Engineer: The target is a phosphate transport regulator from Trichococcus.

Target sequence: MFKKKTEKLDYFEAFIKLAEWGVESAKFLKQVLAEYPVADLSQKLDEMHAIEHDADLAKYRLMRYMYNDLLPPFDRQDVIALITSLDHTIDLTEDVLIHVEIQQPQNITPEIKQFLDLVEQSAEELLKAVRLLKTYRKSKKEIHASIDRINAYEKAGDLLYIQAMRDIHQSGTDAVSLVMLSRLYQCLEDCCDAFKDVTKFVEEIALKYA

Starting binder: DDDDDDDDDEDEAERESLREEIRRWRAKLSEFRDLLRGVSIDDPAELAAYYDRYDRLVRRLERLYRRLRRR

Co-folded model of the target and the binder:
């Protein structure tokens, strides 16, 4: 058989790269909002979208590679589920900044800053787990520890949301601030949930293919 | 023309149409926020209705911003 081009992709390296972009997007979001209000938030949105675009291209490149891979090491649906869920964390992180652009809050609340820490920590732990997938059999304890921490961060996000909403109602905050902050906090809580959702596919791949 | 730009003329026309739609929906959001400035947040059912309407406006804008950056 004559192949004009055979570009060999390492599936584990592709997973790692997507998780790295997840960390990059979480860190960028935190950096931008630490400087809020930002003179040119639209330019920051363009920069953040560039991360999402690179991740999206890498996802499609892996999907096309799988189409032509005669002996793939994974069931295609398992790869699609993992890379789609990894890409989704980047999309939701970008959505937070889009919602800040739309809603233009007067300031970034302490609760938003706490959520940003949870999102960054979740992204970093997920990257650790993804890096260890290739060697799951000798990394079982470390992978499960990272998954447990991500689950704990998602639970901390749920509790933070409840506390933040309670504080808004008790502080006499006006209706505009209440609906705006409710939407922003929900956006951030969804990010934490998205990182937890990835761990289901990481664990499934680790058990099935390790 | 032998040179390809990064964007087509059709793409720029679509992006400009999206920018106009975004401006219209931002105006609607601003109007709703003005209405909310006089609202008491004591009634949970009334507050939920205001949140639902606000959420729909924000989600509409979110979809438009995503479409603007598609590609």
């Amino acid at each position: 058989m004559f192949k004009k081009k055979t570009e060999k992709l390492d599936y584990f390296e592709a997973f790692i790269k997507l998780a790295e972009w997840g960390v990059e997007s979480a860190k960028f979001l935190k950096q931008v909002l630490a400087e809020y209000p930002v003179a040119d938030l639209s330019q920051k949105l363009d920069e953040m979208h560039a991360i999402e675009h690179d991740a999206d291209l890498a996802k499609y490149r892996l999907m096309r590679y799988m189409y032509n891979d005669l002996l793939p090491p994974f069931d295609r649906q398992d790869v699609i589920a993992l890379i789609t869920s990894l890409d989704h964390t980047i999309d939701l992180t970008e959505d937070v900044l889009i919602h800040v652009e739309i809603q233009q809050p007067q300031n970034i609340t302490p609760e938003i800053k706490q959520f940003l820490d949870l999102v960054e920590q979740s992204a970093e732990e997920l990257l650790k787990a993804v890096r260890l997938l290739k060697t799951y059999r000798k990394s079982k304890k470390e992978i499960h520890a990272s998954i447990d921490r991500i689950n704990a961060y998602e639970k901390a996000g749920d509790l933070l949301y409840i506390q933040a909403m309670r504080d808004i109602h008790q502080s006499g905050t006006d209706a505009v601030s209440l609906v705006m902050l409710s939407r922003l906090y929900q956006c951030l809580e969804d990010c934490c949930d998205a990182f937890k959702d990835v761990t289901k596919f990481v664990e499934e791949i680790a058990l099935k293919y390790a | 023309d032998d040179d390809d730009d990064d964007d087509d003329d059709e793409d720029e026309a679509e992006r400009e149409s999206l920018r106009e739609e975004i401006r219209r929906w931002r105006a609607k959001l601003s109007e709703f926020r003005d209405l909310l400035r006089g609202v008491s947040i004591d009634d949970p059912a009334e507050l939920a209705a205001y949140y639902d309407r606000y959420d729909r406006l924000v989600r509409r804008l979110e979809r438009l911003y995503r479409r603007l950056r598609r590609r």

Analyst: Every structure and outcome here is computed, and none comes from a binding measurement.

Engineer: What happens with threonine in place of Tyr50 and alanine in place of Leu61, both on the binder's second helix?

Analyst: The modelled interface deteriorates sharply, leaving no reliable placement for the binder. In the starting design, our reference, Tyr50 only grazes target Val179, while Leu61 rests against target Ile102. Either substitution could be responsible.

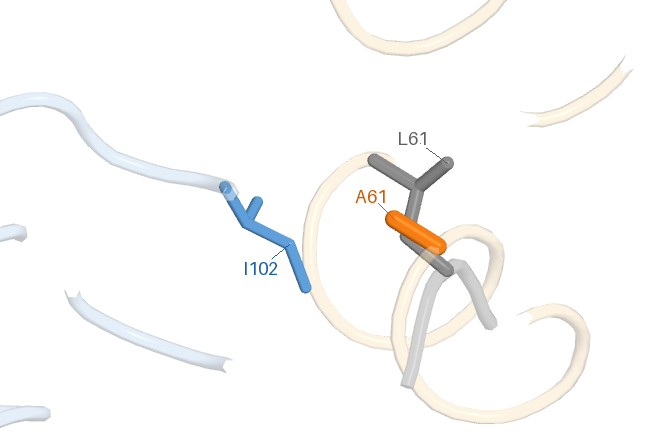
Alanine in place of Leu61 near target Ile102, with the old side chain gray, the new one orange and target residues blue. Dashes in these pictures mark polar contacts in a single prediction; some don't hold up in repeat predictions, and the text doesn't count them.

Engineer: And threonine in place of Leu61, on its own?

Analyst: Again the modelled interface deteriorates severely, and the pose becomes uncertain. Threonine is shorter and more polar than leucine, so it probably cannot supply the hydrophobic contact with target Ile102.

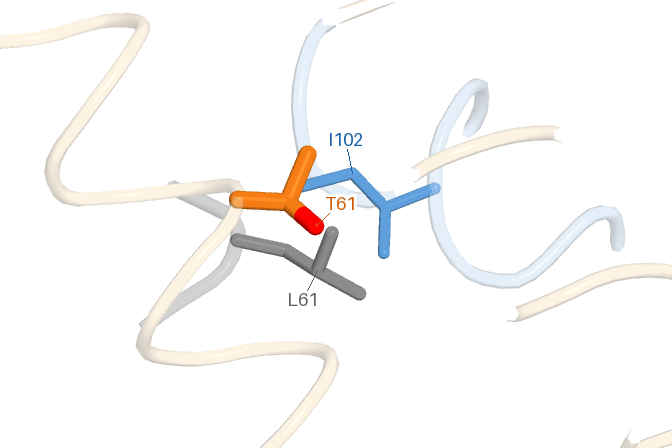
Threonine in place of Leu61, beside target Ile102.

Engineer: What about proline in place of Asp2, in the binder's opening loop?

Analyst: The modelled interface is essentially unchanged. Neither side chain makes lasting contact with the target.

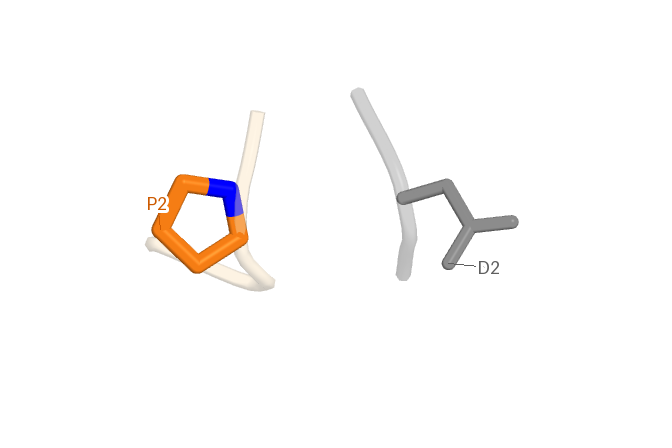
Proline in place of Asp2, with the old binder overlaid on the new pose and no target residue nearby.

Engineer: How does valine in place of Tyr51 fare, on the second helix?

Analyst: It leaves the modelled interface about level. Tyrosine lies against target Val179 and Ser182, and valine keeps only the Val179 contact. The aromatic ring appears dispensable.

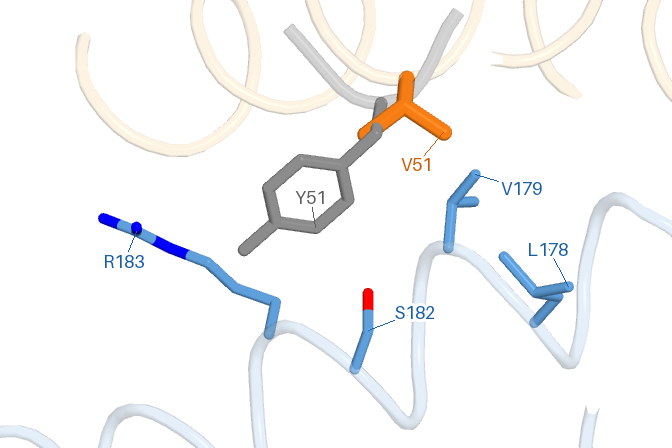
Valine in place of Tyr51, near target Leu178, Val179, Ser182 and Arg183.

Engineer: Near the end of that helix, what does tyrosine in place of Arg69 do?

Analyst: The modelled interface deteriorates. Both residues touch target Leu45 and His49 and make a backbone hydrogen bond with His49, but arginine's salt bridge to target Asp46 gives way to a neutral hydrogen bond. Distant contacts shift too: binder Leu36 and Ile41 lose target Ala175, while binder Tyr51 gains it. The lost charge pair may contribute, but the cause is unclear.

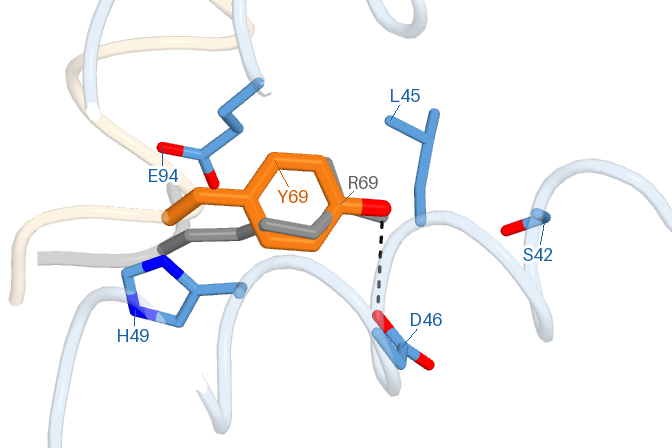
Tyrosine in place of Arg69, near target Leu45, Asp46 and His49.

Engineer: Suppose the same helix has arginine in place of Tyr54.

Analyst: The modelled interface deteriorates greatly, with no trustworthy pose. Tyr54 hydrogen-bonds to target Gln103 and lies against that residue, Val179 and Met180. A flexible, charged side chain probably suits this largely hydrophobic patch poorly, especially with target Arg183 nearby.

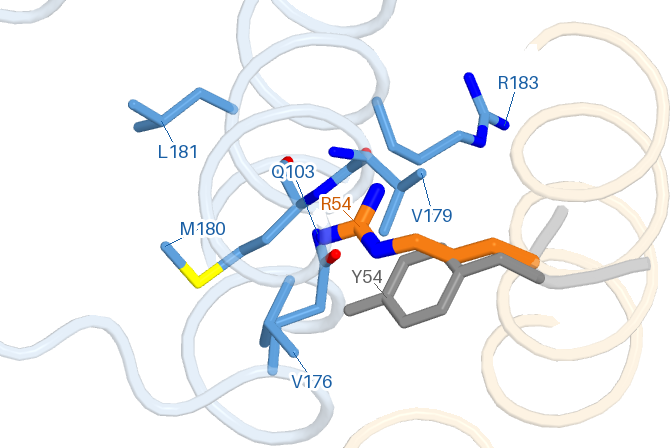
Arginine in place of Tyr54, overlaid on the earlier pose near target Gln103, Val179, Met180 and Arg183.

Engineer: What about lysine in place of Arg37 on the first helix, with leucine in place of Glu62 on the second?

Analyst: Little changes in the modelled interface. Either residue at 37 just brushes target Val176. Leucine keeps Glu62's contacts with target Ile98 and His99, giving up the hydrogen bond to His99 but also removing a negative charge beside target Asp95. Those effects may cancel.

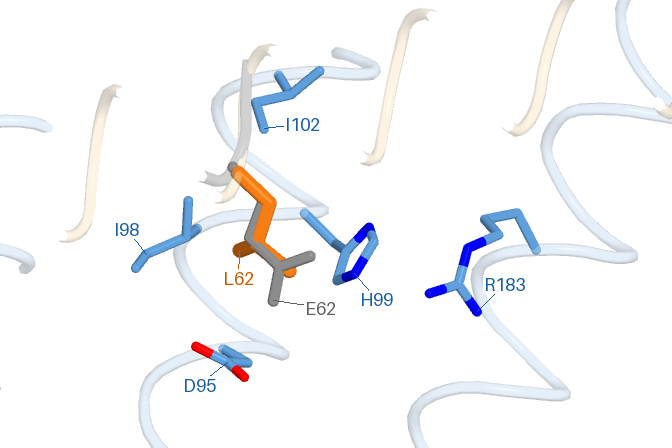
Leucine in place of Glu62, near target Asp95, Ile98 and His99.

Engineer: And valine in place of both Leu47 and Leu61, on the second helix?

Analyst: The modelled interface deteriorates drastically, and no dependable pose emerges. In the reference, these leucines meet target Leu178 and Ile102, respectively. Valine is hydrophobic but shorter, and less favorable in a helix. The pair cannot be separated, though position 61 is a plausible culprit given the threonine result.

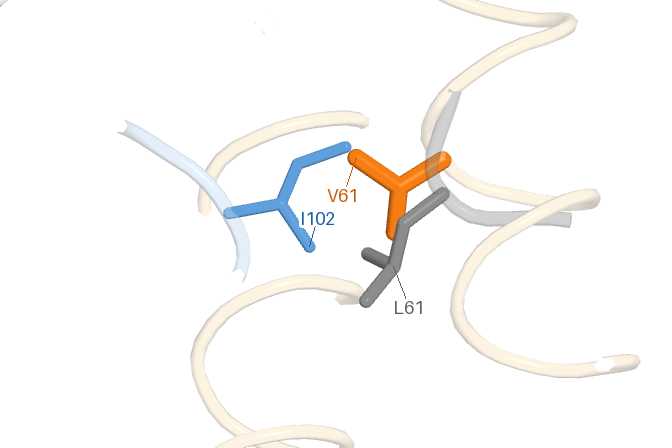
Valine in place of Leu61, beside target Ile102.

Engineer: On the first helix, what comes of valine in place of Arg33?

Analyst: The modelled interface holds steady. Valine keeps the contact with target Val176 but loses arginine's hydrogen bond to the backbone of target Gln103. Binder Arg26 also loses its bond to the backbone of target Glu101, so neither bond seems essential.

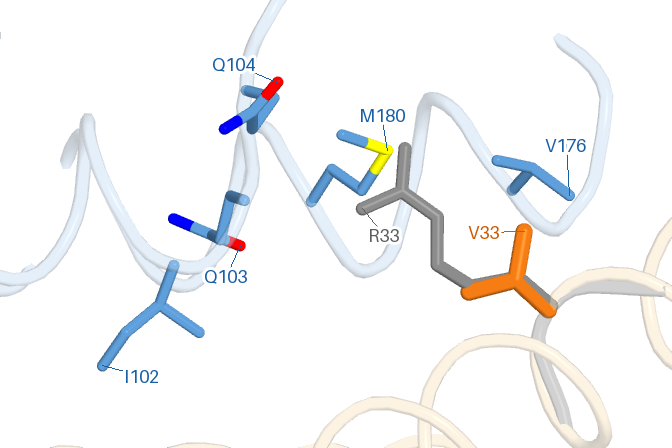
Valine in place of Arg33, near target Gln103 and Val176.

Engineer: And reversing the charge, with glutamate in place of Arg33?

Analyst: That also leaves the modelled interface much as it is. Glutamate still touches target Val176, without the Gln103 hydrogen bond. Charge apparently matters little here.

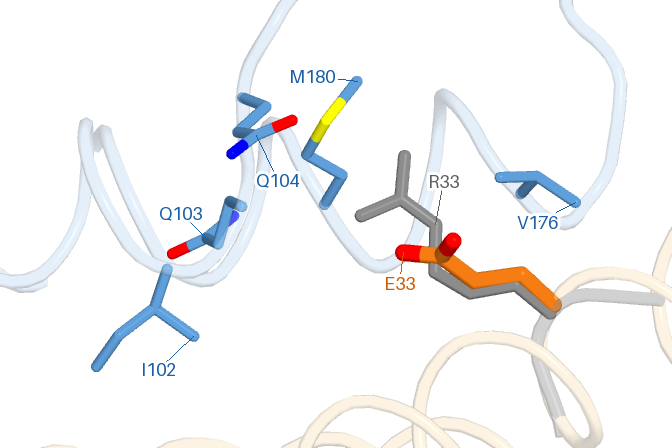
Glutamate in place of Arg33, near target Gln103 and Val176.

Engineer: What does lysine in place of Arg66 do, on the second helix?

Analyst: The modelled interface improves, and this variant becomes the reference. Arginine forms a salt bridge with target Asp95. Lysine keeps it, reaches target Asp91 too, and lies against target Ile98. Its slimmer tip may fit better between the acids while its carbon chain covers the isoleucine.

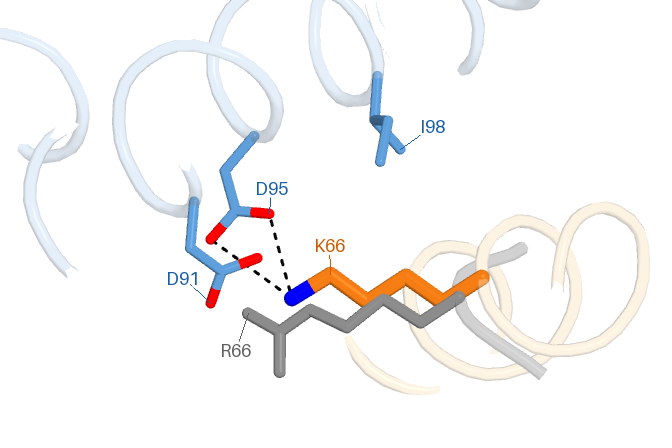
Lysine in place of Arg66, near target Asp91, Asp95 and Ile98.

Engineer: How about histidine in place of Asp1, with proline in place of Asp2?

Analyst: The modelled interface stays comparable to the new reference. Neither loop position engages the target steadily, before or after. Binder Ile41 loses contact with target Leu178, at no evident cost.

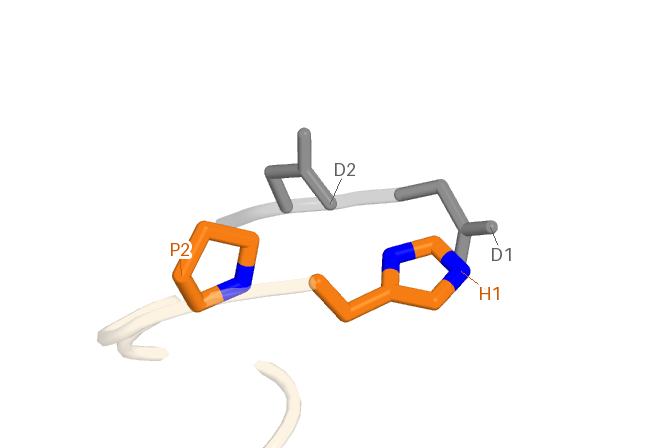
Histidine in place of Asp1 and proline in place of Asp2, with the old binder overlaid on the new pose and no target residue nearby.

Engineer: What happens with phenylalanine in place of Leu47 and glutamate in place of Tyr51?

Analyst: Together they improve the modelled interface, and both join Lys66 in the reference. Leu47 touches only target Leu178, whereas phenylalanine spreads across target Ala175, Leu178 and Val179. Glu51 gives up tyrosine's contact with target Ser182 and merely skims Val179. The ring at 47 may take over hydrophobic surface that Tyr51 vacates, but neither substitution can be credited alone.

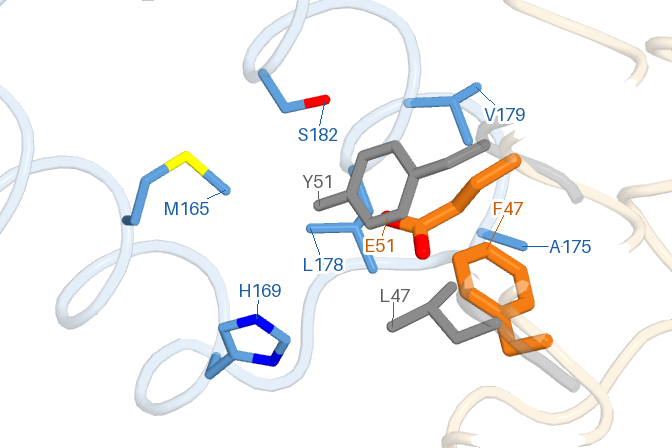
Phenylalanine in place of Leu47 and glutamate in place of Tyr51, near target Ala175, Leu178, Val179 and Ser182.

Engineer: From there, what about aspartate in place of Glu51, with tyrosine in place of Arg69?

Analyst: There is no appreciable change in the modelled interface. Asp51 gains a salt bridge and a backbone hydrogen bond with target Arg183. Tyr69 still touches target Leu45 and His49 but loses arginine's bonds to Asp46 and His49. Since Tyr69 alone is unfavorable in the starting design, the gain at 51 may offset a loss at 69.

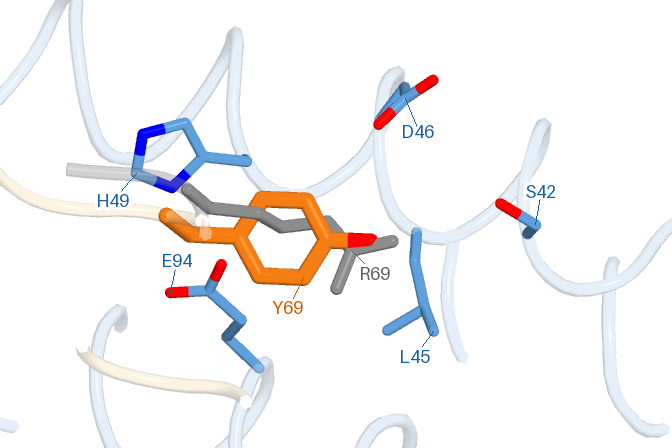
Tyrosine in place of Arg69, near target Leu45, Asp46 and His49.

Engineer: And serine in place of Glu62?

Analyst: The modelled interface neither improves nor deteriorates noticeably. Serine only brushes target Asp95, Ile98, His99 and Ile102. As with leucine, losing the His99 hydrogen bond may be balanced by relieving repulsion from Asp95.

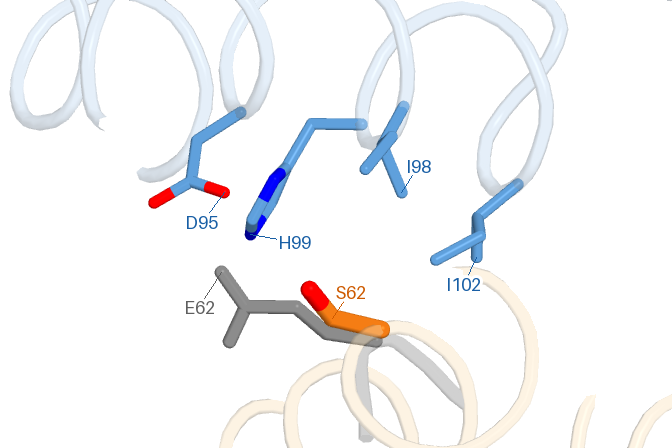
Serine in place of Glu62, near target Asp95, Ile98, His99 and Ile102.

Engineer: What about leucine in place of both Arg33 and Arg69?

Analyst: The modelled interface remains about the same. Leu33 keeps the contact with target Val176 but not the Gln103 hydrogen bond. Leu69 loses the salt bridge to target Asp46, retains the Leu45 and His49 interactions, and adds target Ile98. That extra hydrophobic contact may compensate for the missing charge.

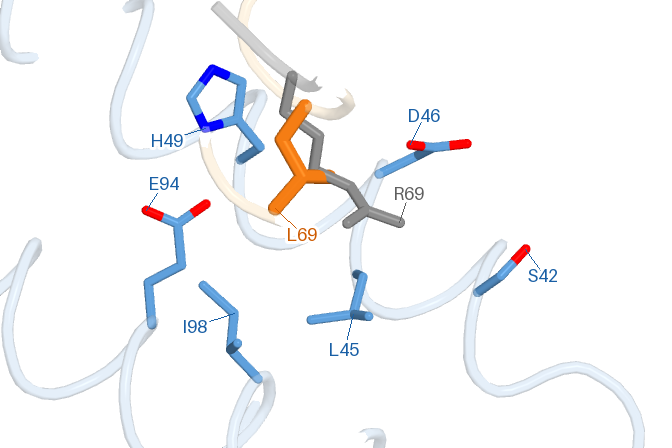
Leucine in place of Arg69, near target Leu45, Asp46, His49 and Ile98.

Engineer: Which design is best overall?

Analyst: The one carrying Phe47, Glu51 and Lys66. Its modelled interface improves on the start and is predicted with confidence.

Its sequence: DDDDDDDDDEDEAERESLREEIRRWRAKLSEFRDLLRGVSIDDPAEFAAYEDRYDRLVRRLERLYKRLRRR

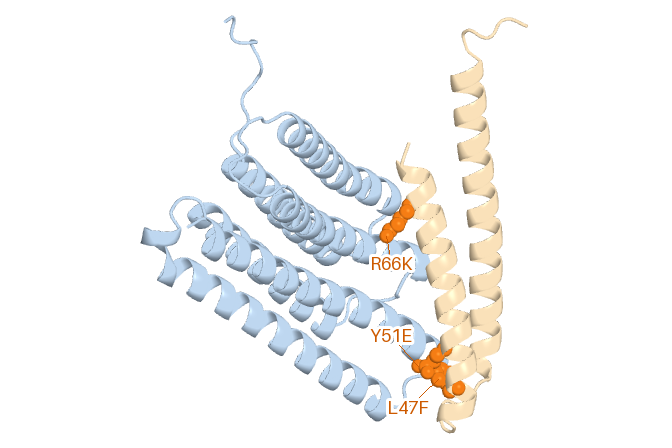
The final complex, with the target pale blue, the binder pale orange and side chains that differ from the start as orange spheres.

Engineer: So what does this target want from a binder?

Analyst: The predictions favor a hydrophobic helix face with a few well-placed charges. Binder Leu61 against target Ile102, and binder Tyr54 against target Gln103, Val179 and Met180, appear to be the anchors. Phenylalanine at 47, paired with glutamate at 51, is favored for covering target Ala175, Leu178 and Val179. Binder Leu36, Ile41, Val58 and Tyr65 extend the packing, though no variant tests them.

At 66, lysine is favored over arginine. In the best design it meets target Asp95 and Ile98, though the Asp91 bridge does not persist. Arginine at 69 suits target Asp46, but leucine is tolerated alongside Leu33. Binder positions 1, 2, 33, 37, 51 and 62 accept the alternatives tried.

The predictions argue against a shorter or more polar side chain at 61, arginine at 54, and tyrosine introduced alone at 69.